# A minibinder for the strand edge and neighbouring helix of A2017_06970

The binder covered the edge of a β-strand and the side of an adjacent helix on its target, the bacterial UPF0102 protein A2017_06970. This surface offered backbone hydrogen bonds and a hydrophobic patch bordered by polar and charged side chains. All structures and changes in binding described here were computed, and none was measured.

Target sequence: MRLPSRANKPLGFAGEQAAADFLQQQGYRVVATNFYARHGEIDIIAEDQNTRIFVEVKTRSREYFASSCVITYKKQQSIIKAALEYNYKTKWPRNKNTRFDVALVNPIGVSFAIRYIPNAFSVTTEAII

Starting binder sequence: MIEAIVVPAEVKLSKEELDRVIEEIKRELKRLSGEGVRKIQILLNHLTREQARRLVRELGRFIKENGISDREVYFLYASGRAVLSVAEQ

The two are predicted to dock like this:
């Protein structure tokens, strides 16, 4: 759900909005936010013609990020399962790409600094383990 | 990895609020430059065209005056689907 920005929004929501704005600027269409599945949830789902991206957004102060930019294996598996459910429900073609990205979002006053990590993890290695 | 600064969607910023945003971005640009970041995107999506032009002018001067001019700083303005890119040479 894309909402107009408001000054009073919770930091996490505002950070997710900033990440969505970033993705749109990169040429992706945001197709869903806060998708809830049986096995997990996905903060942002975006796509272009050939690639669908499942994005985990971590909104933290920069000091906090020093040790926490890694997504746990359990969290990765949760995201992967939710993504598979979404792709099945929406009939995402088998010949198109699926990718898992991370957006590290850091407030700098009312603006946000984003460190965007494409291909932060993948299905083939983590899903098997 | 992509580094970006996103100015959030706000109802029309006052002059004082824009001044504050510009100063906040200056501080972040110095920090990123000190970390060796070479490419920085600054998204101005939600500013009016006039506010965006002022911001670009002031940050462009700051970049030149503070020795950051050898970095790639891109000012991106998308009102709907348009992108404003200002190349700093």
């Amino acid at each position: 759900m894309r909402l107009p920005s408001r000054a009073n929004k919770p930091l996490g929501f505002a950070g997710e909005q900033a990440a969505a704005d970033f993705l749109q600027q990169q040429g992706y269409r945001v197709v869903a936010t806060n998708f809830y599945a049986r096995h997990g949830e996905i903060d942002i789902i975006a796509e272009d013609q050939n690639t669908r991206i499942f994005v985990e957004v971590k909104t933290r102060s920069r000091e906090y990020f020093a040790s926490s930019c890694v997504i746990t294996y359990k969290k990765q598996q949760s995201i992967i399962k939710a993504a598979l459910e979404y792709n099945y429900k929406t009939k995402w073609p088998r010949n198109k790409n699926t990718r898992f990205d991370v957006a590290l979002v850091n407030p700098i006053g009312v603006s946000f600094a984003i460190r965007y990590i494409p291909n932060a993890f993948s299905v083939t290695t983590e899903a098997i383990i | 990895m992509i580094e970006a600064i996103v100015v959030p969607a706000e109802v029309k910023l006052s002059k004082e609020e824009l001044d504050r945003v510009i100063e906040e971005i200056k501080r972040e640009l110095k920090r990123l430059s000190g970390e060796g970041v070479r490419k920085i995107q600054i998204l101005l999506n939600h500013l009016t065209r006039e506010q965006a032009r002022r911001l670009v002018r002031e940050l462009g001067r700051f970049i030149k005056e503070n020795g950051i001019s050898d970095r790639e700083v891109y000012f991106l303005y998308a009102s709907g689907r348009a992108v404003l890119s200002v190349a700093e040479q």

In the starting model, I2, A4 and V6 of the binder's first strand paired backbone to backbone with target Y116, I114 and F112. The binder's second and third strands met the target helix around F22 and Q25, while its second helix reached target R62, I108 and R115. Each candidate carried replacements in the incumbent, the best binder up to that point.

## The binder's second helix

Candidate 1 combined E28G and E35N, and the modelled interaction became much weaker. Binder E28 had formed a salt bridge with target R62 and rested against I108 and A113, while binder E35 had paired with target R115. No reliable complex was predicted for the variant. Losing both acids probably cost charge complementarity, and glycine may also have loosened the helix.

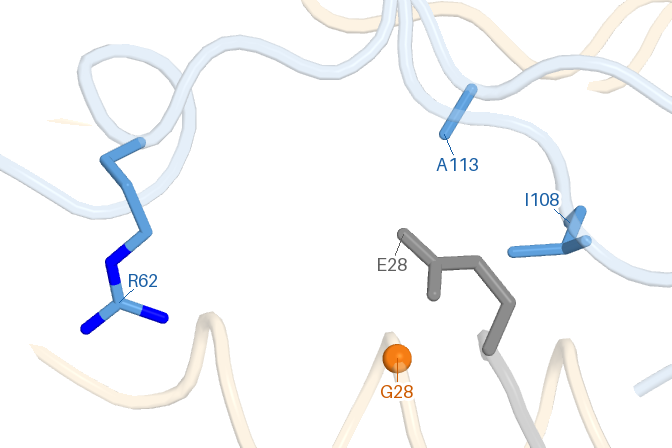
E28G beside target R62, I108 and A113, with the old side chain in gray, the new one in orange and target residues in blue. Only one of the repeated predictions is pictured each time, with dashes for its possible hydrogen bonds; some don't hold up in repeat predictions, and the text doesn't count them.

Candidate 2, with E24D, I25V and A87N, was a better predicted binder and became the incumbent. Binder E24 had touched target I108 and G109 and hydrogen-bonded to the V110 backbone, whereas the shorter aspartate kept only I108. Neither its helix neighbour at 25 nor loop position 87 engaged the target steadily, before or after. The contacts did not explain the gain.

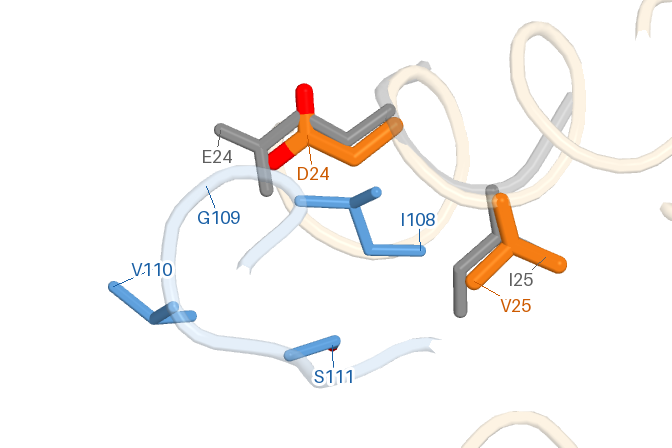
E24D and I25V near target I108, G109, V110 and S111.

V21I and R31K, in candidate 3, left the modelled interaction essentially unchanged. Binder V21 had grazed target V110 and S111, and the larger isoleucine settled against V110. Binder R31 had no stable partner in this incumbent, and lysine only just reached target N106. Although binder I5 also gained contact with target I108, these adjustments brought no clear benefit and the replacements were not kept.

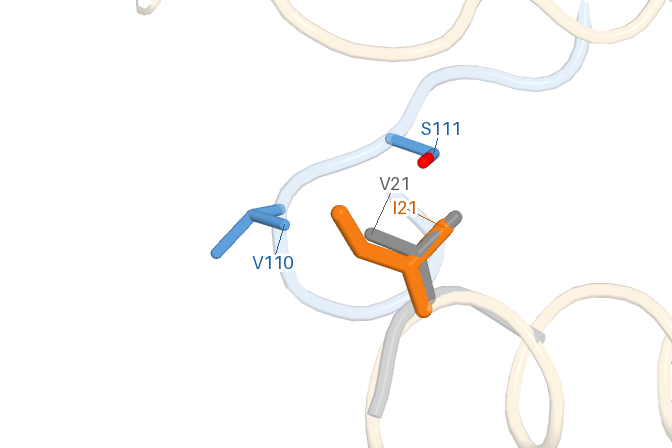
V21I with target V110 and S111.

## The binder's sheet and its flanks

Candidate 4 put I5Y and V6I into the first strand and was a far poorer predicted binder. Binder V6 had fitted against target A18 and I114, while binder I5 only skimmed target I108, F112 and A113. The variant could not be placed with confidence. Added bulk may have disturbed the strand pairing, though either replacement could have been responsible.

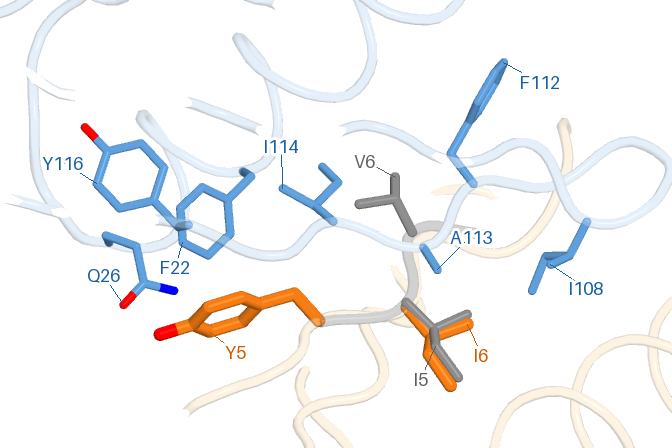
V6I and I5Y among target residues including F22, I108, F112 and I114.

With V6K, A9F, E35N and L43N, candidate 5 had a much weaker modelled interaction and no dependable binding geometry. Lysine brought charge to the hydrophobic site at target A18 and I114, and asparagine replaced the second-strand leucine that had covered target F22 and Q25. The acid facing target R115 was also removed, and a large ring replaced binder A9, in the first helix near target Q17 and D21. Any of these could have contributed.

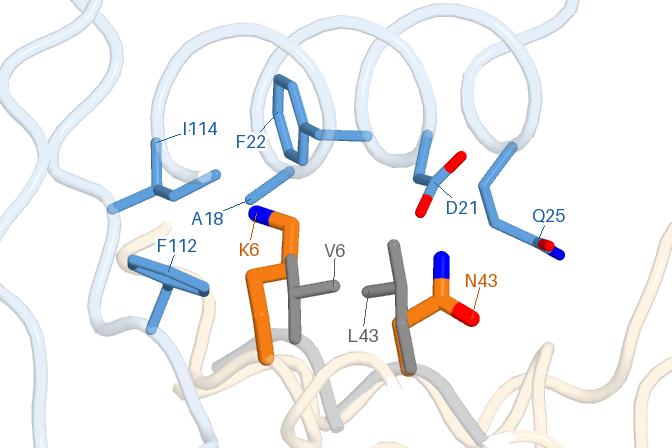
V6K and L43N, laid onto the earlier design's pose, with target A18, F22, Q25 and I114.

Candidate 6 carried R31K, L43R and A78V and proved a far poorer predicted binder, with no convincing complex. R31K had been tolerated in candidate 3, so suspicion fell on the other two. Arginine was plausibly a poor substitute for leucine against the ring of target F22, but valine also added bulk to a binder loop that lay just within reach of target Q25.

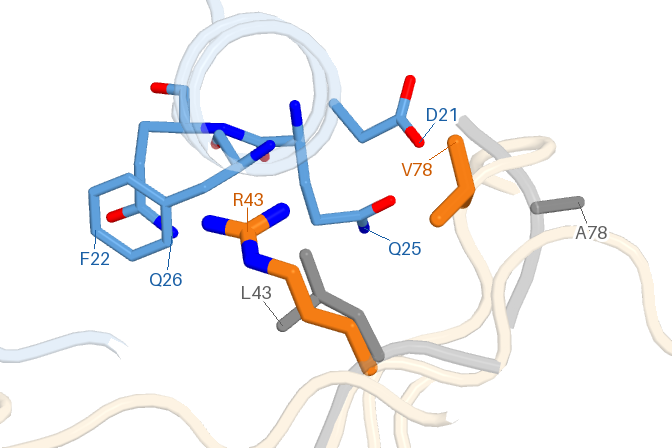
L43R and A78V, superimposed on the earlier pose, with target D21, F22, Q25 and Q26.

P8E and S14D made the modelled interaction of candidate 7 much weaker. Binder P8, in the loop after the first strand, had leaned on target V110 and S111, while binder S14 had no regular contact. The variant's placement was uncertain. Proline restricts the backbone and may have held this loop in a shape that suited the target.

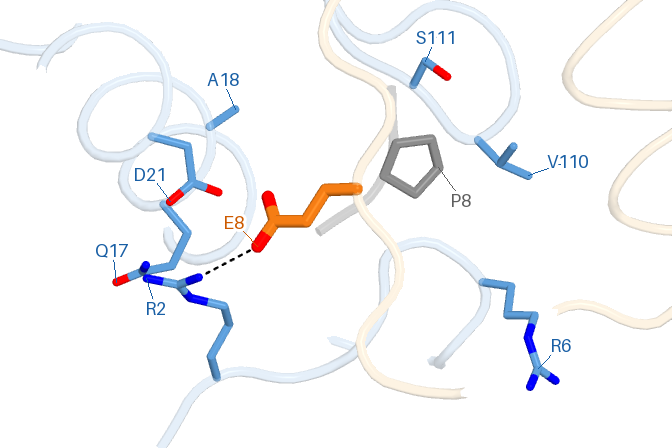
P8E with target residues including R6, D21, V110 and S111.

Candidate 8, bearing I5D and A9G, was a much poorer predicted binder and yielded no trustworthy pose. Both original residues had made only glancing contacts, I5 with target I108, F112 and A113, and A9 with target Q17 and D21. The cost may have lain in the binder's own structure, since aspartate generally suits strands poorly and glycine destabilizes helices.

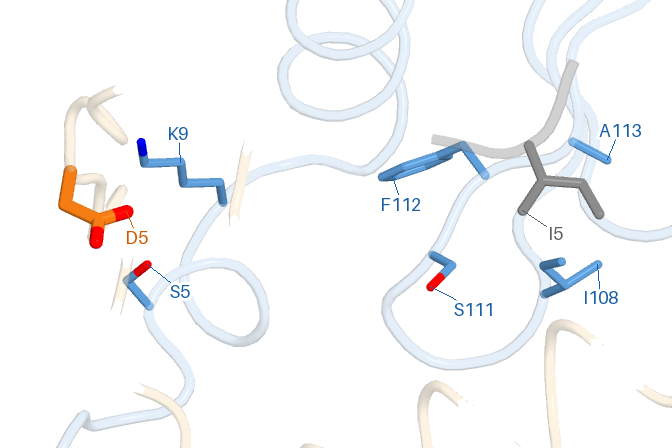
I5D, overlaid on the earlier pose, near target I108, S111, F112 and A113.

In candidate 9, E28D and L76V weakened the modelled interaction greatly. Binder E28 had reached from the second helix to target I108 and A113, and binder L76 from the third strand to target Q25. Both replacements preserved chemical character but shortened the side chain. Lost reach was a reasonable explanation, though there was no reliable structure to check it against.

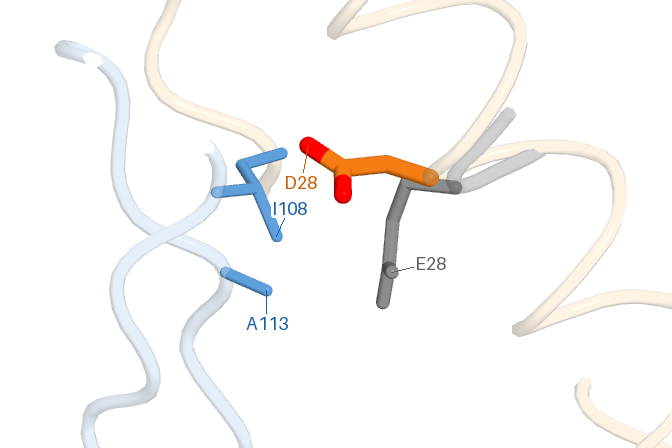
E28D, placed on the earlier pose, beside target I108 and A113.

Candidate 10 paired M1E with P8Y and was a far poorer predicted binder, without a well-defined pose. These positions flanked the first strand, with binder M1 against target R115 and binder P8 against target V110 and S111. An acid near the arginine evidently did not rescue the design. The result again suggested a role for the proline, without isolating it.

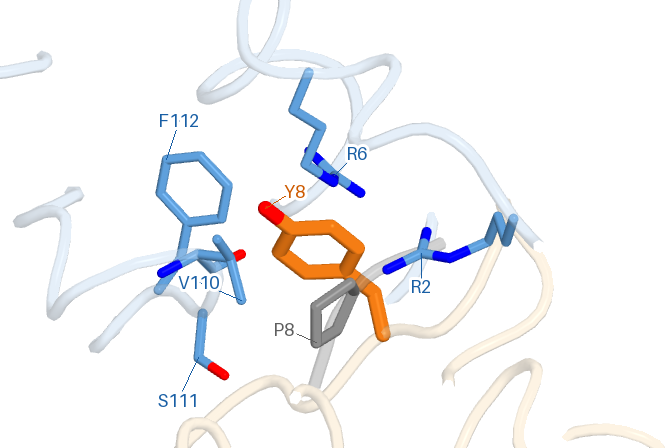
P8Y, laid onto the earlier pose, with target R2, R6, V110, S111 and F112.

After V6I, V7A and L13N, the modelled interaction of candidate 11 was much weaker, and its geometry unresolved. Binder V7 had only brushed target S111, and L13, in the binder's first helix, had no lasting target contact. Because V6I also appeared in candidate 4, the space at target A18 and I114 may have been too tight for isoleucine, although the other replacements could have unsettled the fold.

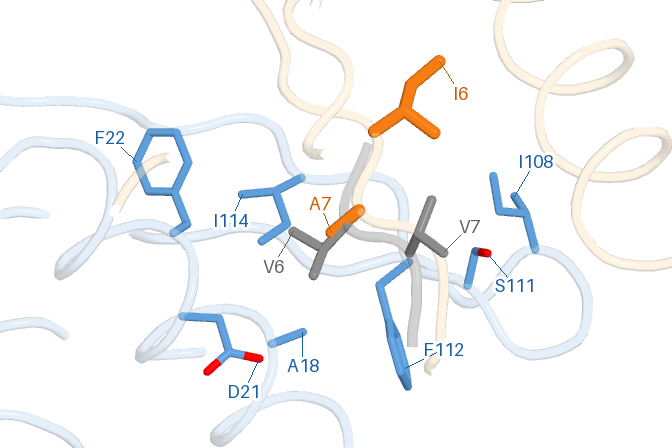
V6I and V7A, superimposed on the earlier pose, near target A18, S111, F112 and I114.

## The target helix around F22 and Q25

Candidate 12 introduced E17L, I42V, L76F and E88S, and the modelled interaction got stronger. Phenylalanine kept the leucine's contact with target Q25, perhaps offering it a broader surface. Binder L17, in the second helix, newly grazed target V110, while binder positions 42 and 88 had no steady part in the interface. All four were carried forward, with the credit undivided.

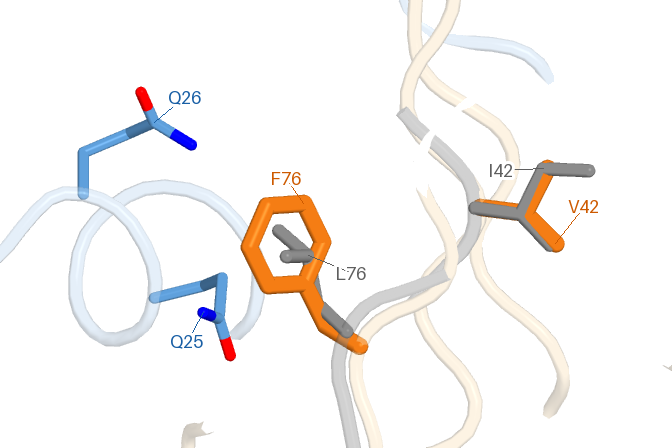
L76F and I42V with target Q25 and Q26.

L43I and L55M made candidate 13 a better predicted binder and the new incumbent. Binder I43 covered target F22 and Q25 as leucine had, and position 55, in the binder's third helix, had no stable target partner either way. A β-branched residue may have suited the second strand while preserving hydrophobic contact, but an internal effect of the methionine was also possible.

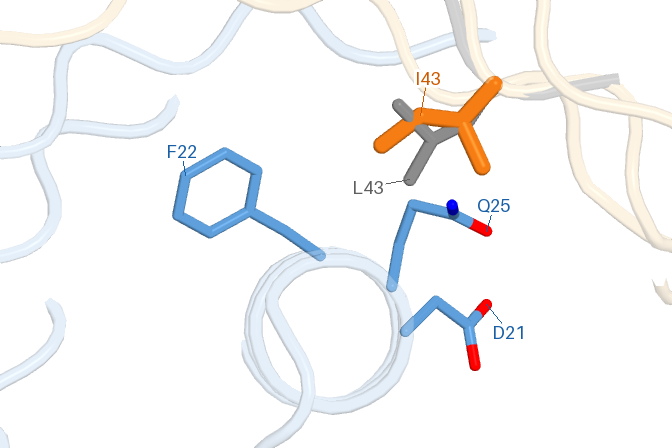
L43I facing target D21, F22 and Q25.

## The paired strands and the charged rim

Candidate 14, with V6R and R31L, had a much weaker modelled interaction. The new arginine kept the backbone bond to target F112 and the contact with A18, but left I114 and formed a salt bridge with D21. Binder R31 lay close to target R62 in this incumbent, and leucine retained that contact without the like charge. Both changes looked electrostatically helpful, which suggested that hydrophobic contact with target I114 mattered more.

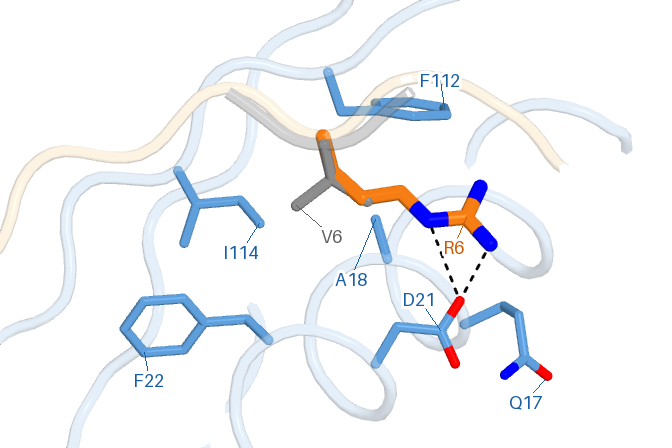
V6R among target residues including A18, D21, F112 and I114.

M1V, A4V, I5V and V7S left candidate 15 a far poorer predicted binder. Binder V1 touched target R115 but missed I117, which methionine had reached. Binder V4 kept the contact with target F22 and the backbone bond to I114, and positions 5 and 7 remained marginal. Elsewhere, binder N45 and H46 lost hydrogen bonds to target Q25 and D21, and binder P8 left target S111, while binder R20 and D24 gained contacts around target V110. Extra bulk at position 4 may have tilted the binder away from the target helix.

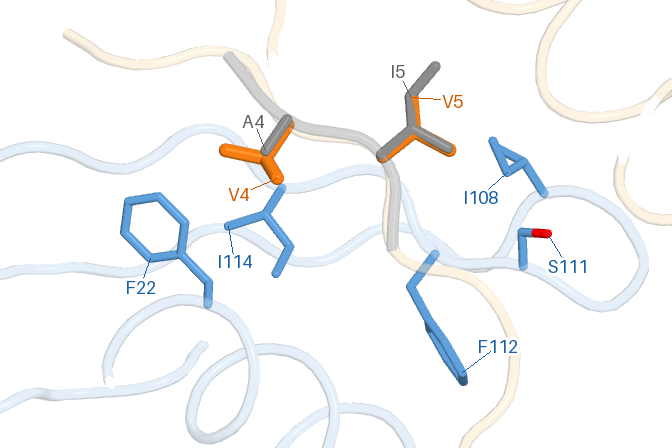
A4V and I5V with target F22, I108, S111, F112 and I114.

Candidate 16 combined R31K and L44A, and its modelled interaction was stronger. Lysine no longer sat against target R62 and instead lightly touched F65, while binder loop position 44 had no steady contact in either form. Binder E28 gained a hydrogen bond to target Y64 and binder M1 reached target S67, though binder H46 lost some contact with target D21. Relief of repulsion was plausible, and would fit the neutral result of candidate 3, whose incumbent lacked that close approach of arginines. L44A could also have helped, and both replacements were retained.

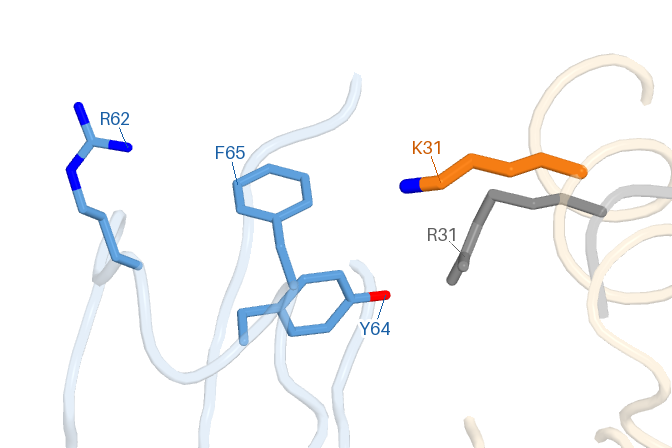
R31K near target R62, Y64 and F65.

With E3W, L32N and I43T, candidate 17 was a much poorer predicted binder. Tryptophan still lay against target R115 but could not supply the glutamate's salt bridge, and asparagine lost the leucine's faint contact there. Threonine kept target Q25 but gave up F22. Binder M1 and E28 also lost contacts, and a new salt bridge from binder K31 to target E63 did not compensate. The losses at target R115 and F22 were likely contributors.

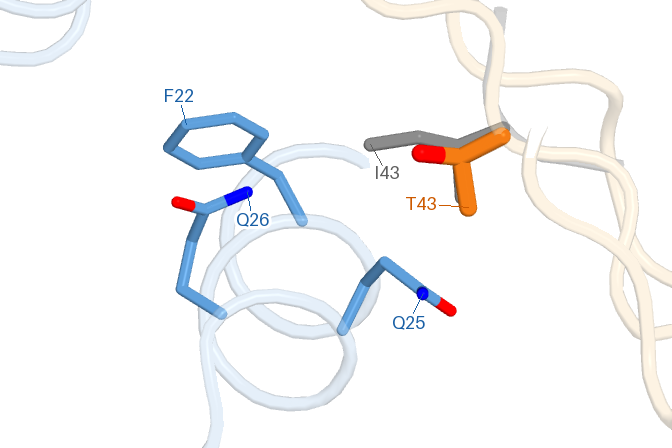
I43T beside target F22, Q25 and Q26.

E3D, D24F and L32V gave candidate 18 a weaker modelled interaction. The binder shifted, so that its D3 lacked the salt bridge to target R115 and instead met F22 and the backbones of I114 and Y116. Binder F24 reached target A113 as well as I108, V32 had no steady partner, and binder M1 lost target S67, R115 and I117. New contacts from binder I2, P8 and V11 were consistent with a slip in strand register, apparently to a less favorable one.

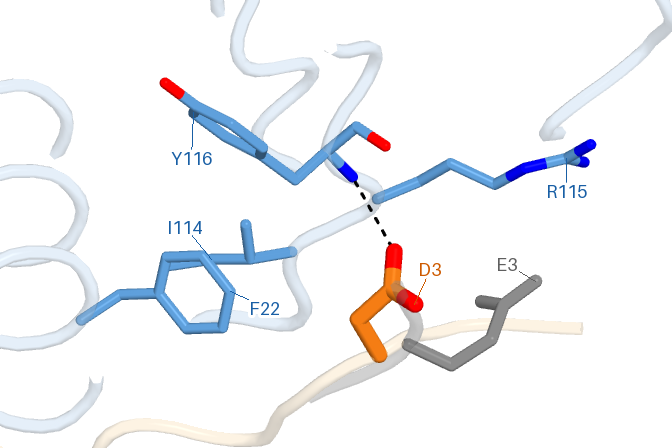
E3D with target F22, I114, R115 and Y116.

Candidate 19 carried I2K, A4N, E35Q and F76W and was a far poorer predicted binder. Lysine lost the isoleucine's contacts with target F22 and Y116, including the backbone pairing, and glutamine lost the salt bridge to target R115. Binder M1 and E3 also shed contacts. Asparagine added a hydrogen bond to the target I114 backbone and tryptophan stayed on target Q25, so the damage probably came from loosening the start of the strand and the charge pairing beside it.

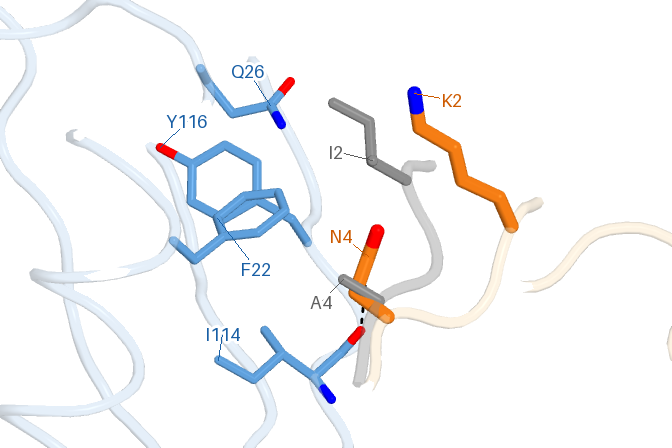
A4N and I2K with target F22, Q26, I114 and Y116.

## The whole interface

Candidate 16 was the best design overall, a far better predicted binder than the start, with a confidently modelled interface. It carried E17L, E24D, I25V, R31K, I42V, L43I, L44A, L55M, L76F, A87N and E88S.

Final binder sequence: MIEAIVVPAEVKLSKELLDRVIEDVKRELKKLSGEGVRKIQVIANHLTREQARRMVRELGRFIKENGISDREVYFFYASGRAVLSVNSQ

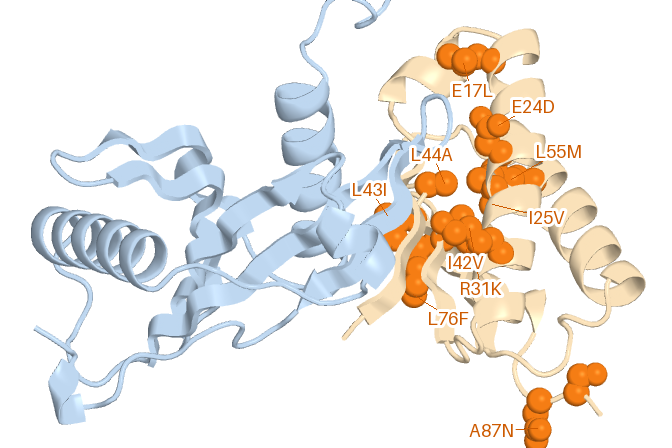
The final complex, with the target in pale blue, the binder in pale orange and side chains that differ from the start as orange spheres.

Because every candidate changed several residues, preferences at single positions remained inferences. The predictions favored an intact first strand paired with target F112, I114 and Y116. On the binder, that meant hydrophobic I2 and small A4 against target F22, and V6 against target A18 and I114, flanked by M1 and P8. Over the target helix, they favored a hydrophobic residue at binder position 43, with isoleucine faring best, and phenylalanine at 76. Binder Q41, N45 and H46 supplied hydrogen bonds to target Q26, Q25 and D21.

At the rim, the predictions favored binder glutamates at 3 and 35 for target R115, and at 28 for target Y64, I108 and A113, with lysine over arginine at binder position 31. Binder E10 paired with target R6 and K9 in the final model but was never varied. They disfavored designs that enlarged or charged binder position 6, made position 2 or 43 polar, replaced the proline, or shortened or neutralized the interface glutamates at 3, 28 and 35, even when a new salt bridge or hydrogen bond appeared in exchange.